Editing a minibinder against a Greek key protein from Polyangium jinanense

Our target was a beta/gamma crystallin 'Greek key' domain-containing protein from Polyangium jinanense, with this sequence: MKAGWMGLVACSALGFAAQAQAQTCAYMFQGVNFGGEVLEVQDGDQVPAMGSWNNRVSSVKVAEKCELYVFDAVSYLGEDNRLGAPEIPDLGPWKNRISSYYCICSPGRARD

The starting design was an 86-residue minibinder: NMSLEEIERIFEEMLERYGPGGAPSDEELRRLVVEQLERVDDPDRFNLGFLRFYFRLEREGLLSPDELRFMEKLREAFKEVIAALQ

Modelled complex:
Amino acid sequence: MKAGWMGLVACSALGFAAQAQAQTCAYMFQGVNFGGEVLEVQDGDQVPAMGSWNNRVSSVKVAEKCELYVFDAVSYLGEDNRLGAPEIPDLGPWKNRISSYYCICSPGRARD
Amino acid sequence: NMSLEEIERIFEEMLERYGPGGAPSDEELRRLVVEQLERVDDPDRFNLGFLRFYFRLEREGLLSPDELRFMEKLREAFKEVIAALQ
Repeated sequence: MKAGWMGLVACSALGFAAQAQAQTCAYMFQGVNFGGEVLEVQDGDQVPAMGSWNNRVSSVKVAEKCELYVFDAVSYLGEDNRLGAPEIPDLGPWKNRISSYYCICSPGRARD
Repeated sequence: NMSLEEIERIFEEMLERYGPGGAPSDEELRRLVVEQLERVDDPDRFNLGFLRFYFRLEREGLLSPDELRFMEKLREAFKEVIAALQ
């Protein structure tokens, strides 16, 4: 797990200030009921292809004030689904279909 | 790379120009999409900027019926062109 949550990473000389400014946006789980392997999704993540996680997500948790947009093909193609519920223990028709996604916190809401 | 705000502004201009008419022909839409994508380094990011703009306006109820038709057809053109790049 080296991409999203690590951000830049590893500039060990930068002192104690946290380098990760990204807020957790969601957690993706390979099993239903939040079981199995977990992937932490950061605010602003834009993932056009999921690699080893492709078609393997069965449940999600979405942080408050965040939305997780998922697609059933790579490159944000195909059918979309907008996940904003704080806990979705079984993605149902979307189980094992997520192939790309983006996640955003505090979406600009002019008229929400 | 363009910011998402710059991408959004491009689509605001397209919506203003083409939205009231409900959409140009499918061929003209594909040409417009190809022209935009030829100018960007990251087609996936550009498409994502479009999708964010479209989804926001749709959720906020800010699209007239003709504008919605335009955005739906534009989305289909993006799907076709992006898939062809793969």

The site combined strands bearing the target's Y69, F71 and Y102, the charged E67, D80 and R82, and a loop containing S75 through G78. The binder laid its third helix across the strands and met the loop with its fourth. Every verdict on binding here came from assessing a predicted interface, so structures and outcomes alike were computed, not measured.

We began with F55T, in the third helix, where the binder's phenylalanine rested against the target's Y69, F71, D80 and R82. Scoring the edit suggested poorer binding. The variant could not be placed reliably, perhaps because threonine was too small to cover that partly aromatic patch.

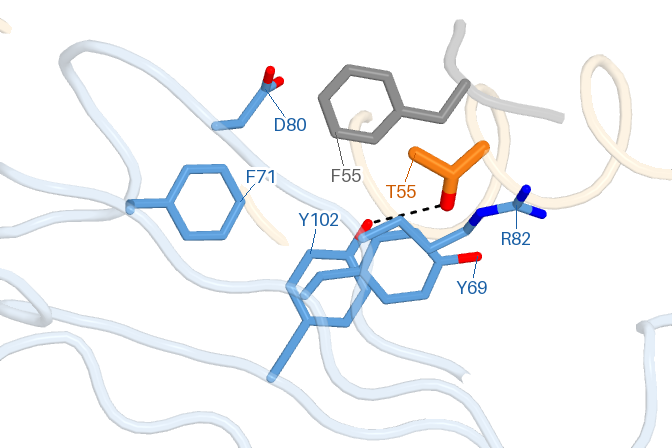
F55T is shown with the old side chain gray, the new one orange, and the target's Y69, F71, D80, R82 and Y102 blue. Each close-up shows one of several predicted models, with close polar atoms joined by dashes; some don't hold up in repeat predictions, and the text doesn't count them.

The second step paired R75H with A83T in the fourth helix. The arginine had formed a salt bridge with the target's D80 and a hydrogen bond to its G78 backbone, while the alanine grazed its L77. The pair was predicted to be neutral for binding. Histidine held no lasting contact and threonine still only grazed the target, so the arginine's links seemed dispensable here. The starting design stayed.

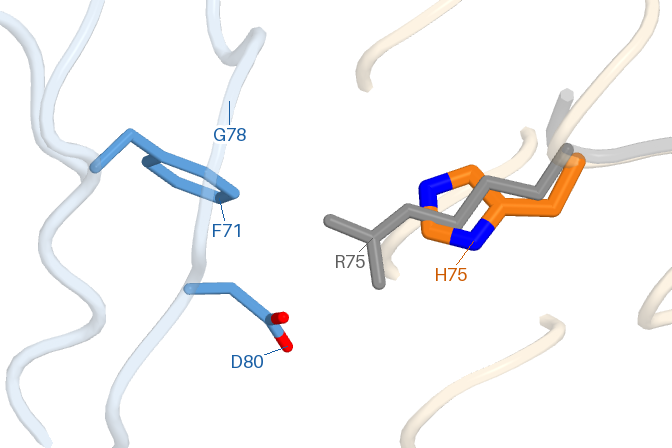
R75H is shown beside the target's F71, G78 and D80.

F55Q again replaced the ring lying on the target's Y69, F71, D80 and R82. Relative to the best design so far, it was predicted to bind far worse. No dependable arrangement emerged; a flexible, polar amide was probably a poor substitute for a flat, hydrophobic face.

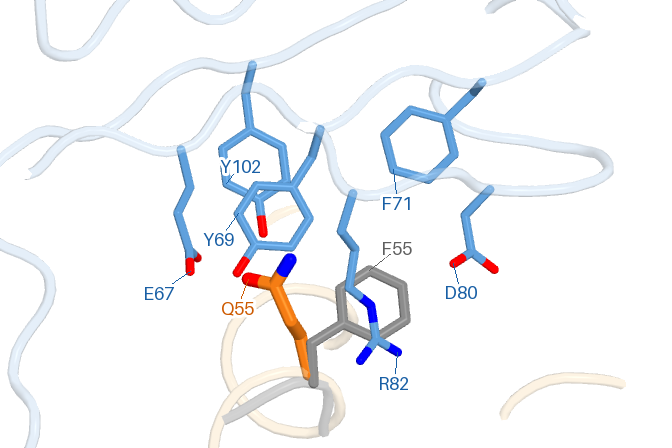
F55Q is overlaid on the earlier pose, with the target's E67, Y69, F71, D80, R82 and Y102.

D44Q changed a third-helix aspartate that touched the target's P48 and hydrogen-bonded to its S75. The computed result was a loss in affinity. The binder's placement became uncertain, hinting that this spot suited aspartate's short reach, its charge, or both.

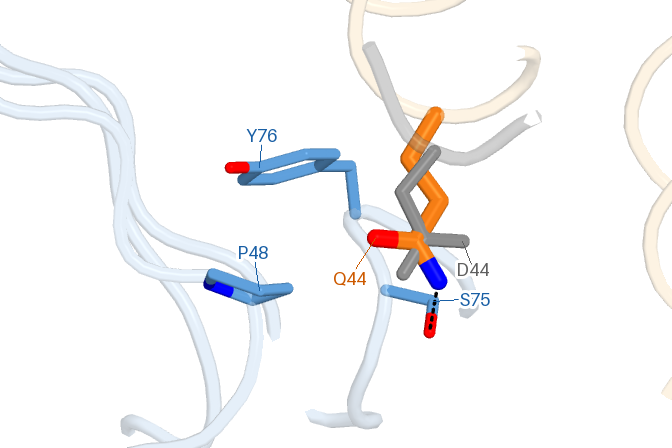
D44Q appears with the target's P48, S75 and Y76.

Next came F55W, at the ring facing the target's Y69, F71, D80 and R82. The calculation suggested better binding, and this became the best design so far. Tryptophan kept those partners except R82, and the binder's R52 gained a hydrogen bond to the target's Y102. The broader ring or that new bond may have helped.

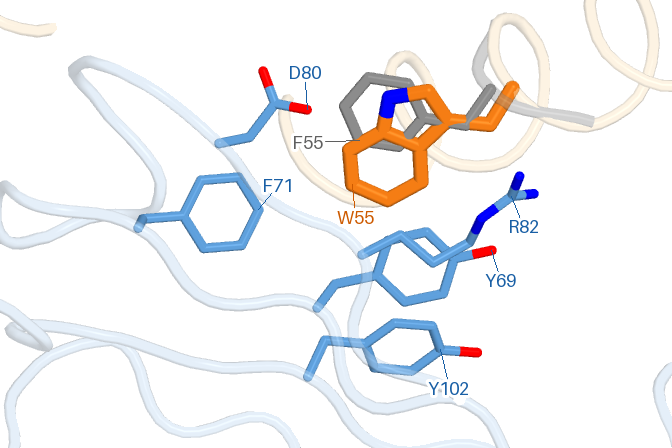
F55W appears among the target's Y69, F71, D80, R82 and Y102.

On that background, L48V altered a third-helix leucine nestled against the target's Q46, Y76 and Y102. The edit was predicted to be strongly unfavorable and gave no trustworthy complex. Valine branches right beside the backbone, which may have strained the helix or crowded its approach to the target.

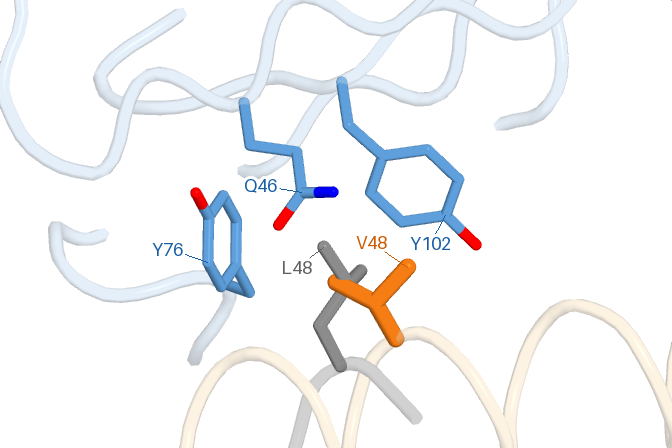
L48V is drawn with the target's Q46, Y76 and Y102.

Step seven combined R59Y and Q86D. The third-helix arginine had a salt bridge to the target's E67 and a hydrogen bond to its Y69, and the terminal glutamine bonded to its S75. Against the best design so far, the pair was expected to bind far worse. No clear binding position was found. Losing polar links could explain that, though neither edit could be singled out.

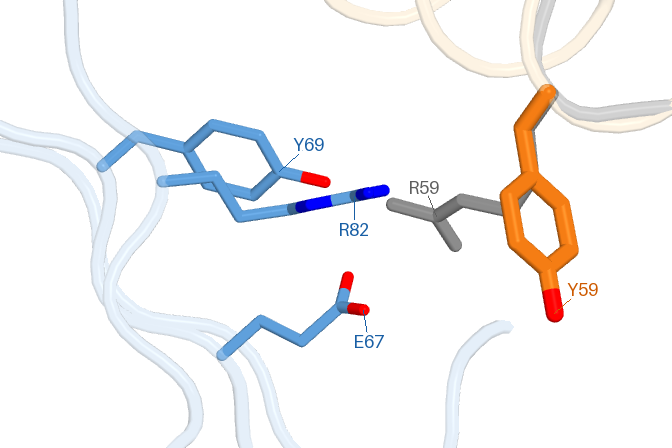
R59Y is overlaid on the earlier pose, near the target's E67, Y69 and R82.

Then W55F came with A83S. The tryptophan had covered the target's Y69, F71 and D80, and the alanine brushed its L77. The modelled result was a gain in affinity, and both edits were kept. Phenylalanine reached the target's R82 again, the binder's R52 lost its hydrogen bond, and serine still only brushed the loop. This design differed from the start by A83S alone, which pointed to a benefit from serine that the contacts did not explain.

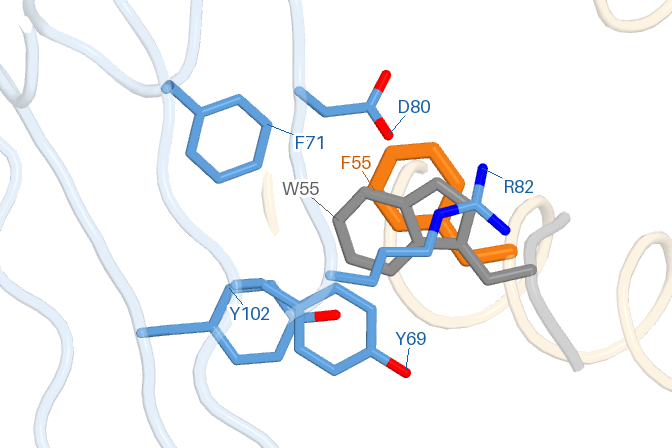
W55F is shown among the target's Y69, F71, D80, R82 and Y102.

R52Q replaced a third-helix arginine leaning on the target's Y102. Scoring suggested better binding, so the edit was carried forward. Glutamine kept that contact, while the binder's R45 lost a hydrogen bond to the target's Q46. A shorter, neutral side chain apparently sufficed, but the contacts gave no clear reason for the gain.

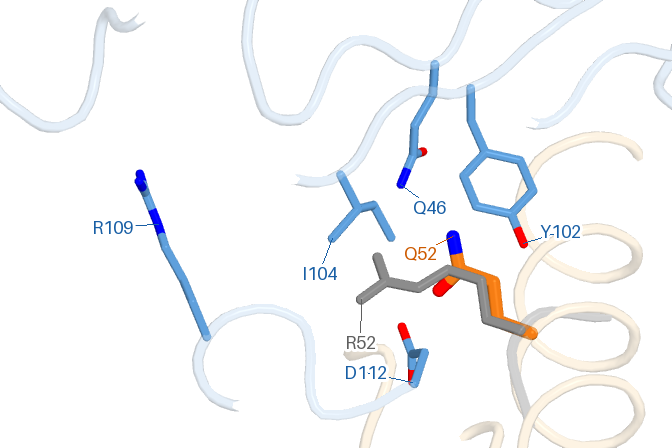
R52Q appears with the target's Q46, Y102, I104, R109 and D112.

In the fourth helix, I82A shortened a side chain resting on the target's L77. It was predicted to be unfavorable for binding. Alanine still met that leucine, and the binder's N47 and L51 gained loop contacts, but its Q86 lost the bond to the target's S75. Alanine probably buried too little of the leucine.

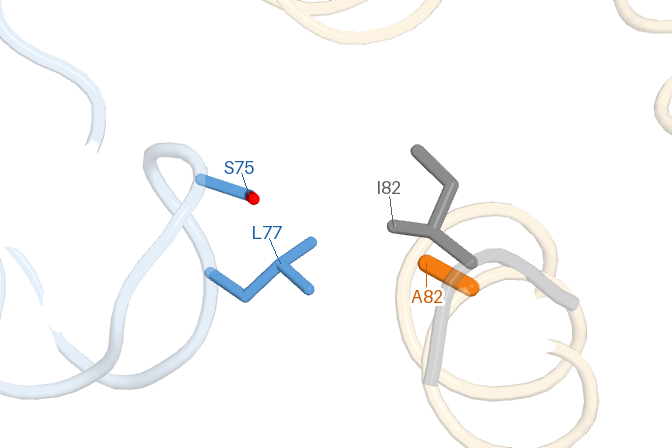
I82A is drawn beside the target's S75 and L77.

Step eleven brought L37F, Q52R and R75Q. The second-helix leucine had no regular target partner, the glutamine touched the target's Y102, and the arginine held its G78 and D80. Compared with the best design so far, predicted binding was much weaker, with no settled placement. Undoing R52Q plausibly contributed, but the effects could not be separated.

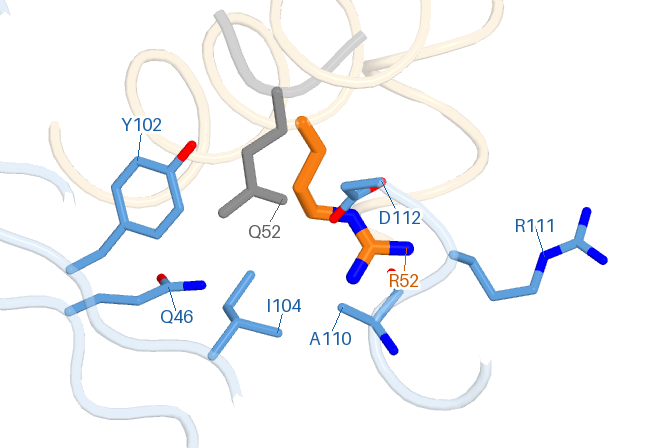
Q52R is overlaid on the earlier pose, with the target's Q46, Y102, I104, A110, R111 and D112.

L51M changed the third-helix leucine that sat against the target's F71. The calculation returned a large loss in affinity. Methionine only skimmed the target's F71 and Y102, and despite new contacts elsewhere, the binder's D44 left the target's P48. Leucine's compact, forked shape probably filled this space better.

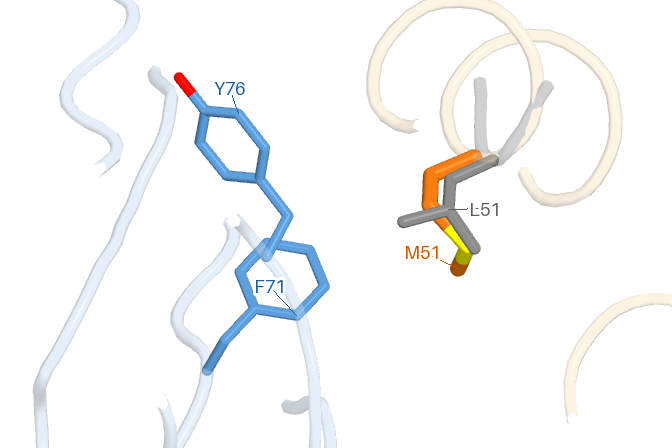
L51M appears beside the target's F71 and Y76.

D44E, R45L and R59I then arrived together on the third helix. The aspartate had met the target's P48, S75 and Y76; the first arginine grazed its Q46, and the second bonded to its Y69 near the like-charged R82. Scoring suggested far poorer binding. Glutamate kept the aspartate's partners, leucine found none, and isoleucine lay against the target's E67 and R82. The binder also lost contacts with the target's F71 and G78, so the combination may have shifted how it sat.

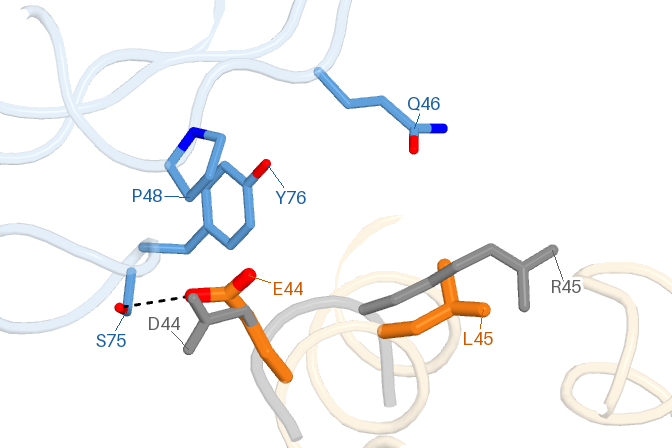
D44E and R45L are shown with the target's Q46, P48, S75 and Y76.

F55P replaced the ring then covering the target's Y69, F71 and D80. It was modelled as highly unfavorable, and no credible complex formed. Proline removed the aromatic surface and, lacking a backbone amide hydrogen, probably disrupted the helix too.

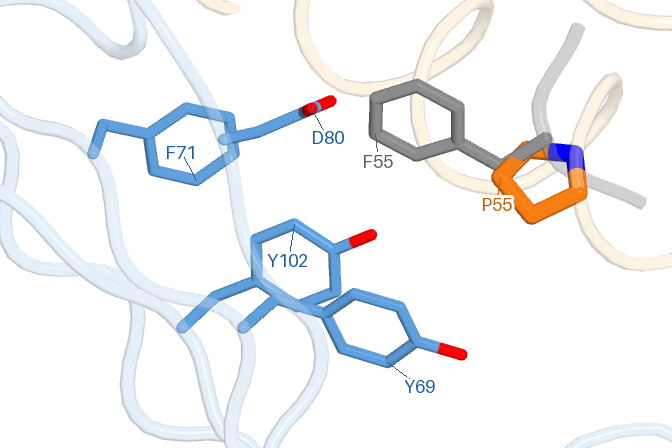
F55P is drawn among the target's Y69, F71, D80 and Y102.

I82M returned to the isoleucine on the target's L77. It was expected to bind about as well as the best design so far, and was not kept. Methionine preserved the contact, while the binder's N47 bonded to the target's S75 backbone and the binder's F55 and E58 engaged the target's R82. Hydrophobic bulk seemed to matter more here than exact shape.

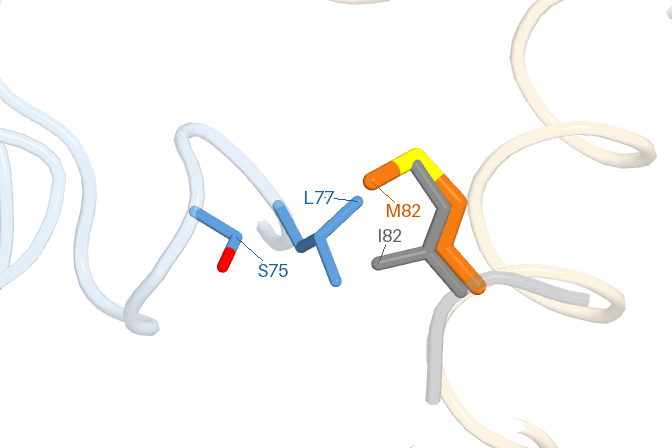
I82M appears beside the target's S75 and L77.

Over in the first helix, L4K replaced a leucine that just reached the target's D112. The prediction was essentially no change in affinity, and the edit was set aside. Lysine grazed the target's I104, and the binder's F55 and E58 again picked up the target's R82. The position was probably too peripheral to matter much.

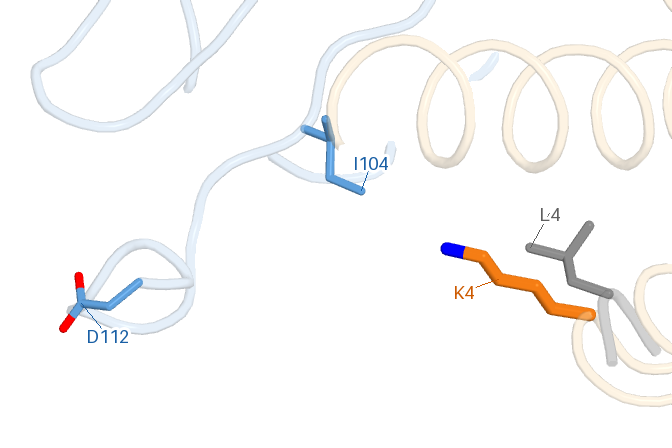
L4K is shown near the target's I104 and D112.

Step seventeen combined R45H, N47Y and E60R in the third helix. The arginine had lightly touched the target's Q46, the asparagine skimmed its S75, Y76 and L77, and the glutamate had no consistent partner. The calculation suggested better binding, and all three were carried forward. Histidine hydrogen-bonded to the target's Q46, tyrosine settled against its Y76, and the new arginine stayed unengaged. Firmer contacts offered a likely explanation, though no edit was tested alone.

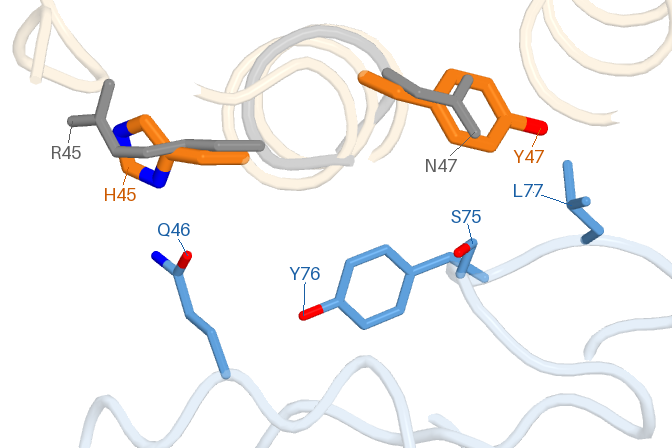
N47Y and R45H appear with the target's Q46, S75, Y76 and L77.

D44E was then tried by itself, at the aspartate touching the target's P48 and bonding to its S75. It was predicted to be unfavorable. Glutamate kept those contacts and added the target's Y76, and the binder's Y47 reached the target's L77, but the binder's H45 lost its hydrogen bond. With charge unchanged, the extra length probably nudged the neighbors, a reading that also fitted D44Q.

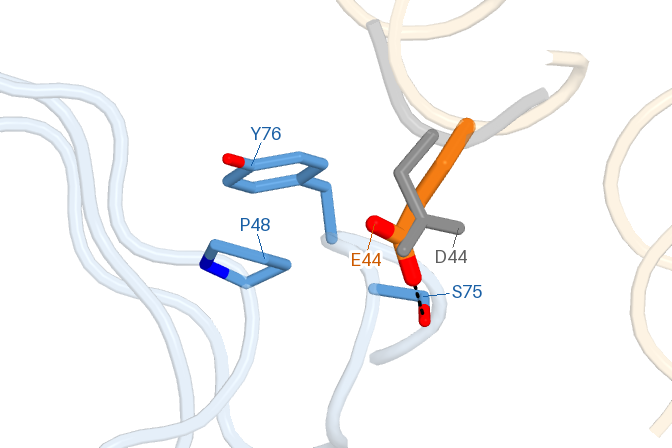
D44E is drawn with the target's P48, S75 and Y76.

L48A trimmed the leucine lying against the target's Q46, Y76 and Y102. Relative to the best design so far, it was predicted to bind better, and it was kept. Alanine touched only the target's Y76, but the binder's L51 now reached the target's Y102, and the binder's Q52 the target's I104. A small, helix-friendly residue may have let the helix settle closer, without valine's awkward branch.

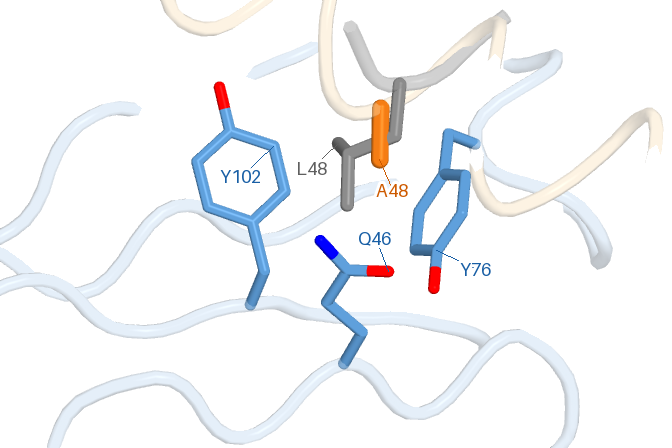
L48A is shown beside the target's Q46, Y76 and Y102.

That gave the best design overall, carrying R45H, N47Y, L48A, R52Q, E60R and A83S: NMSLEEIERIFEEMLERYGPGGAPSDEELRRLVVEQLERVDDPDHFYAGFLQFYFRLERRGLLSPDELRFMEKLREAFKEVISALQ

Its interface was modelled with confidence, and its predicted binding was far better than the starting design's.

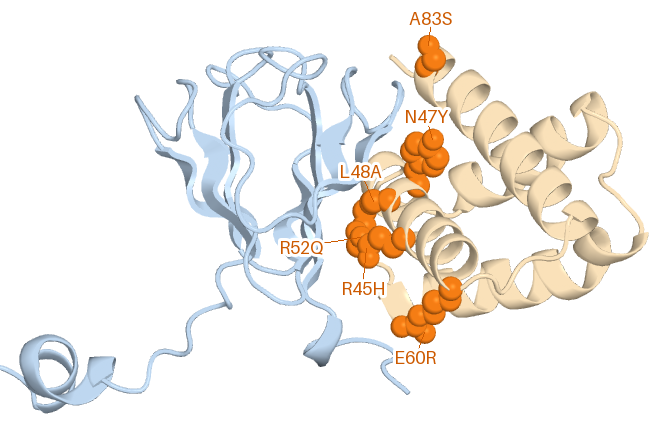
The final complex shows the target in pale blue, the binder in pale orange, and side chains changed from the start as orange spheres.

So what did this target want? The predictions favored a hydrophobic center on the binder's third helix, with an aromatic ring at 55 over the target's Y69 and F71, and leucine at 51 against its F71 and Y102. Nearby on the binder, they preferred alanine at 48, glutamine at 52, and a short aspartate at 44 bonding to the target's S75. The binder's H45 and Y47 met the target's Q46 and Y76, but were supported only as a group with E60R.

On the fourth helix, they favored a sizable hydrophobic residue at 82 against the target's L77 and, for unclear reasons, serine at 83. Salt bridges joined the binder's E8, R59 and R75 to the target's R109, E67 and D80 respectively, though none was shown to be essential. Both variants that replaced the binder's R59 fared much worse, but each carried other edits.

The predictions argued against polar side chains or proline at binder position 55, longer ones at 44, valine at 48, methionine at 51 and alanine at 82. Even conservative swaps could be costly in these models, and a side chain was best judged by how well it let its neighbors reach the target too.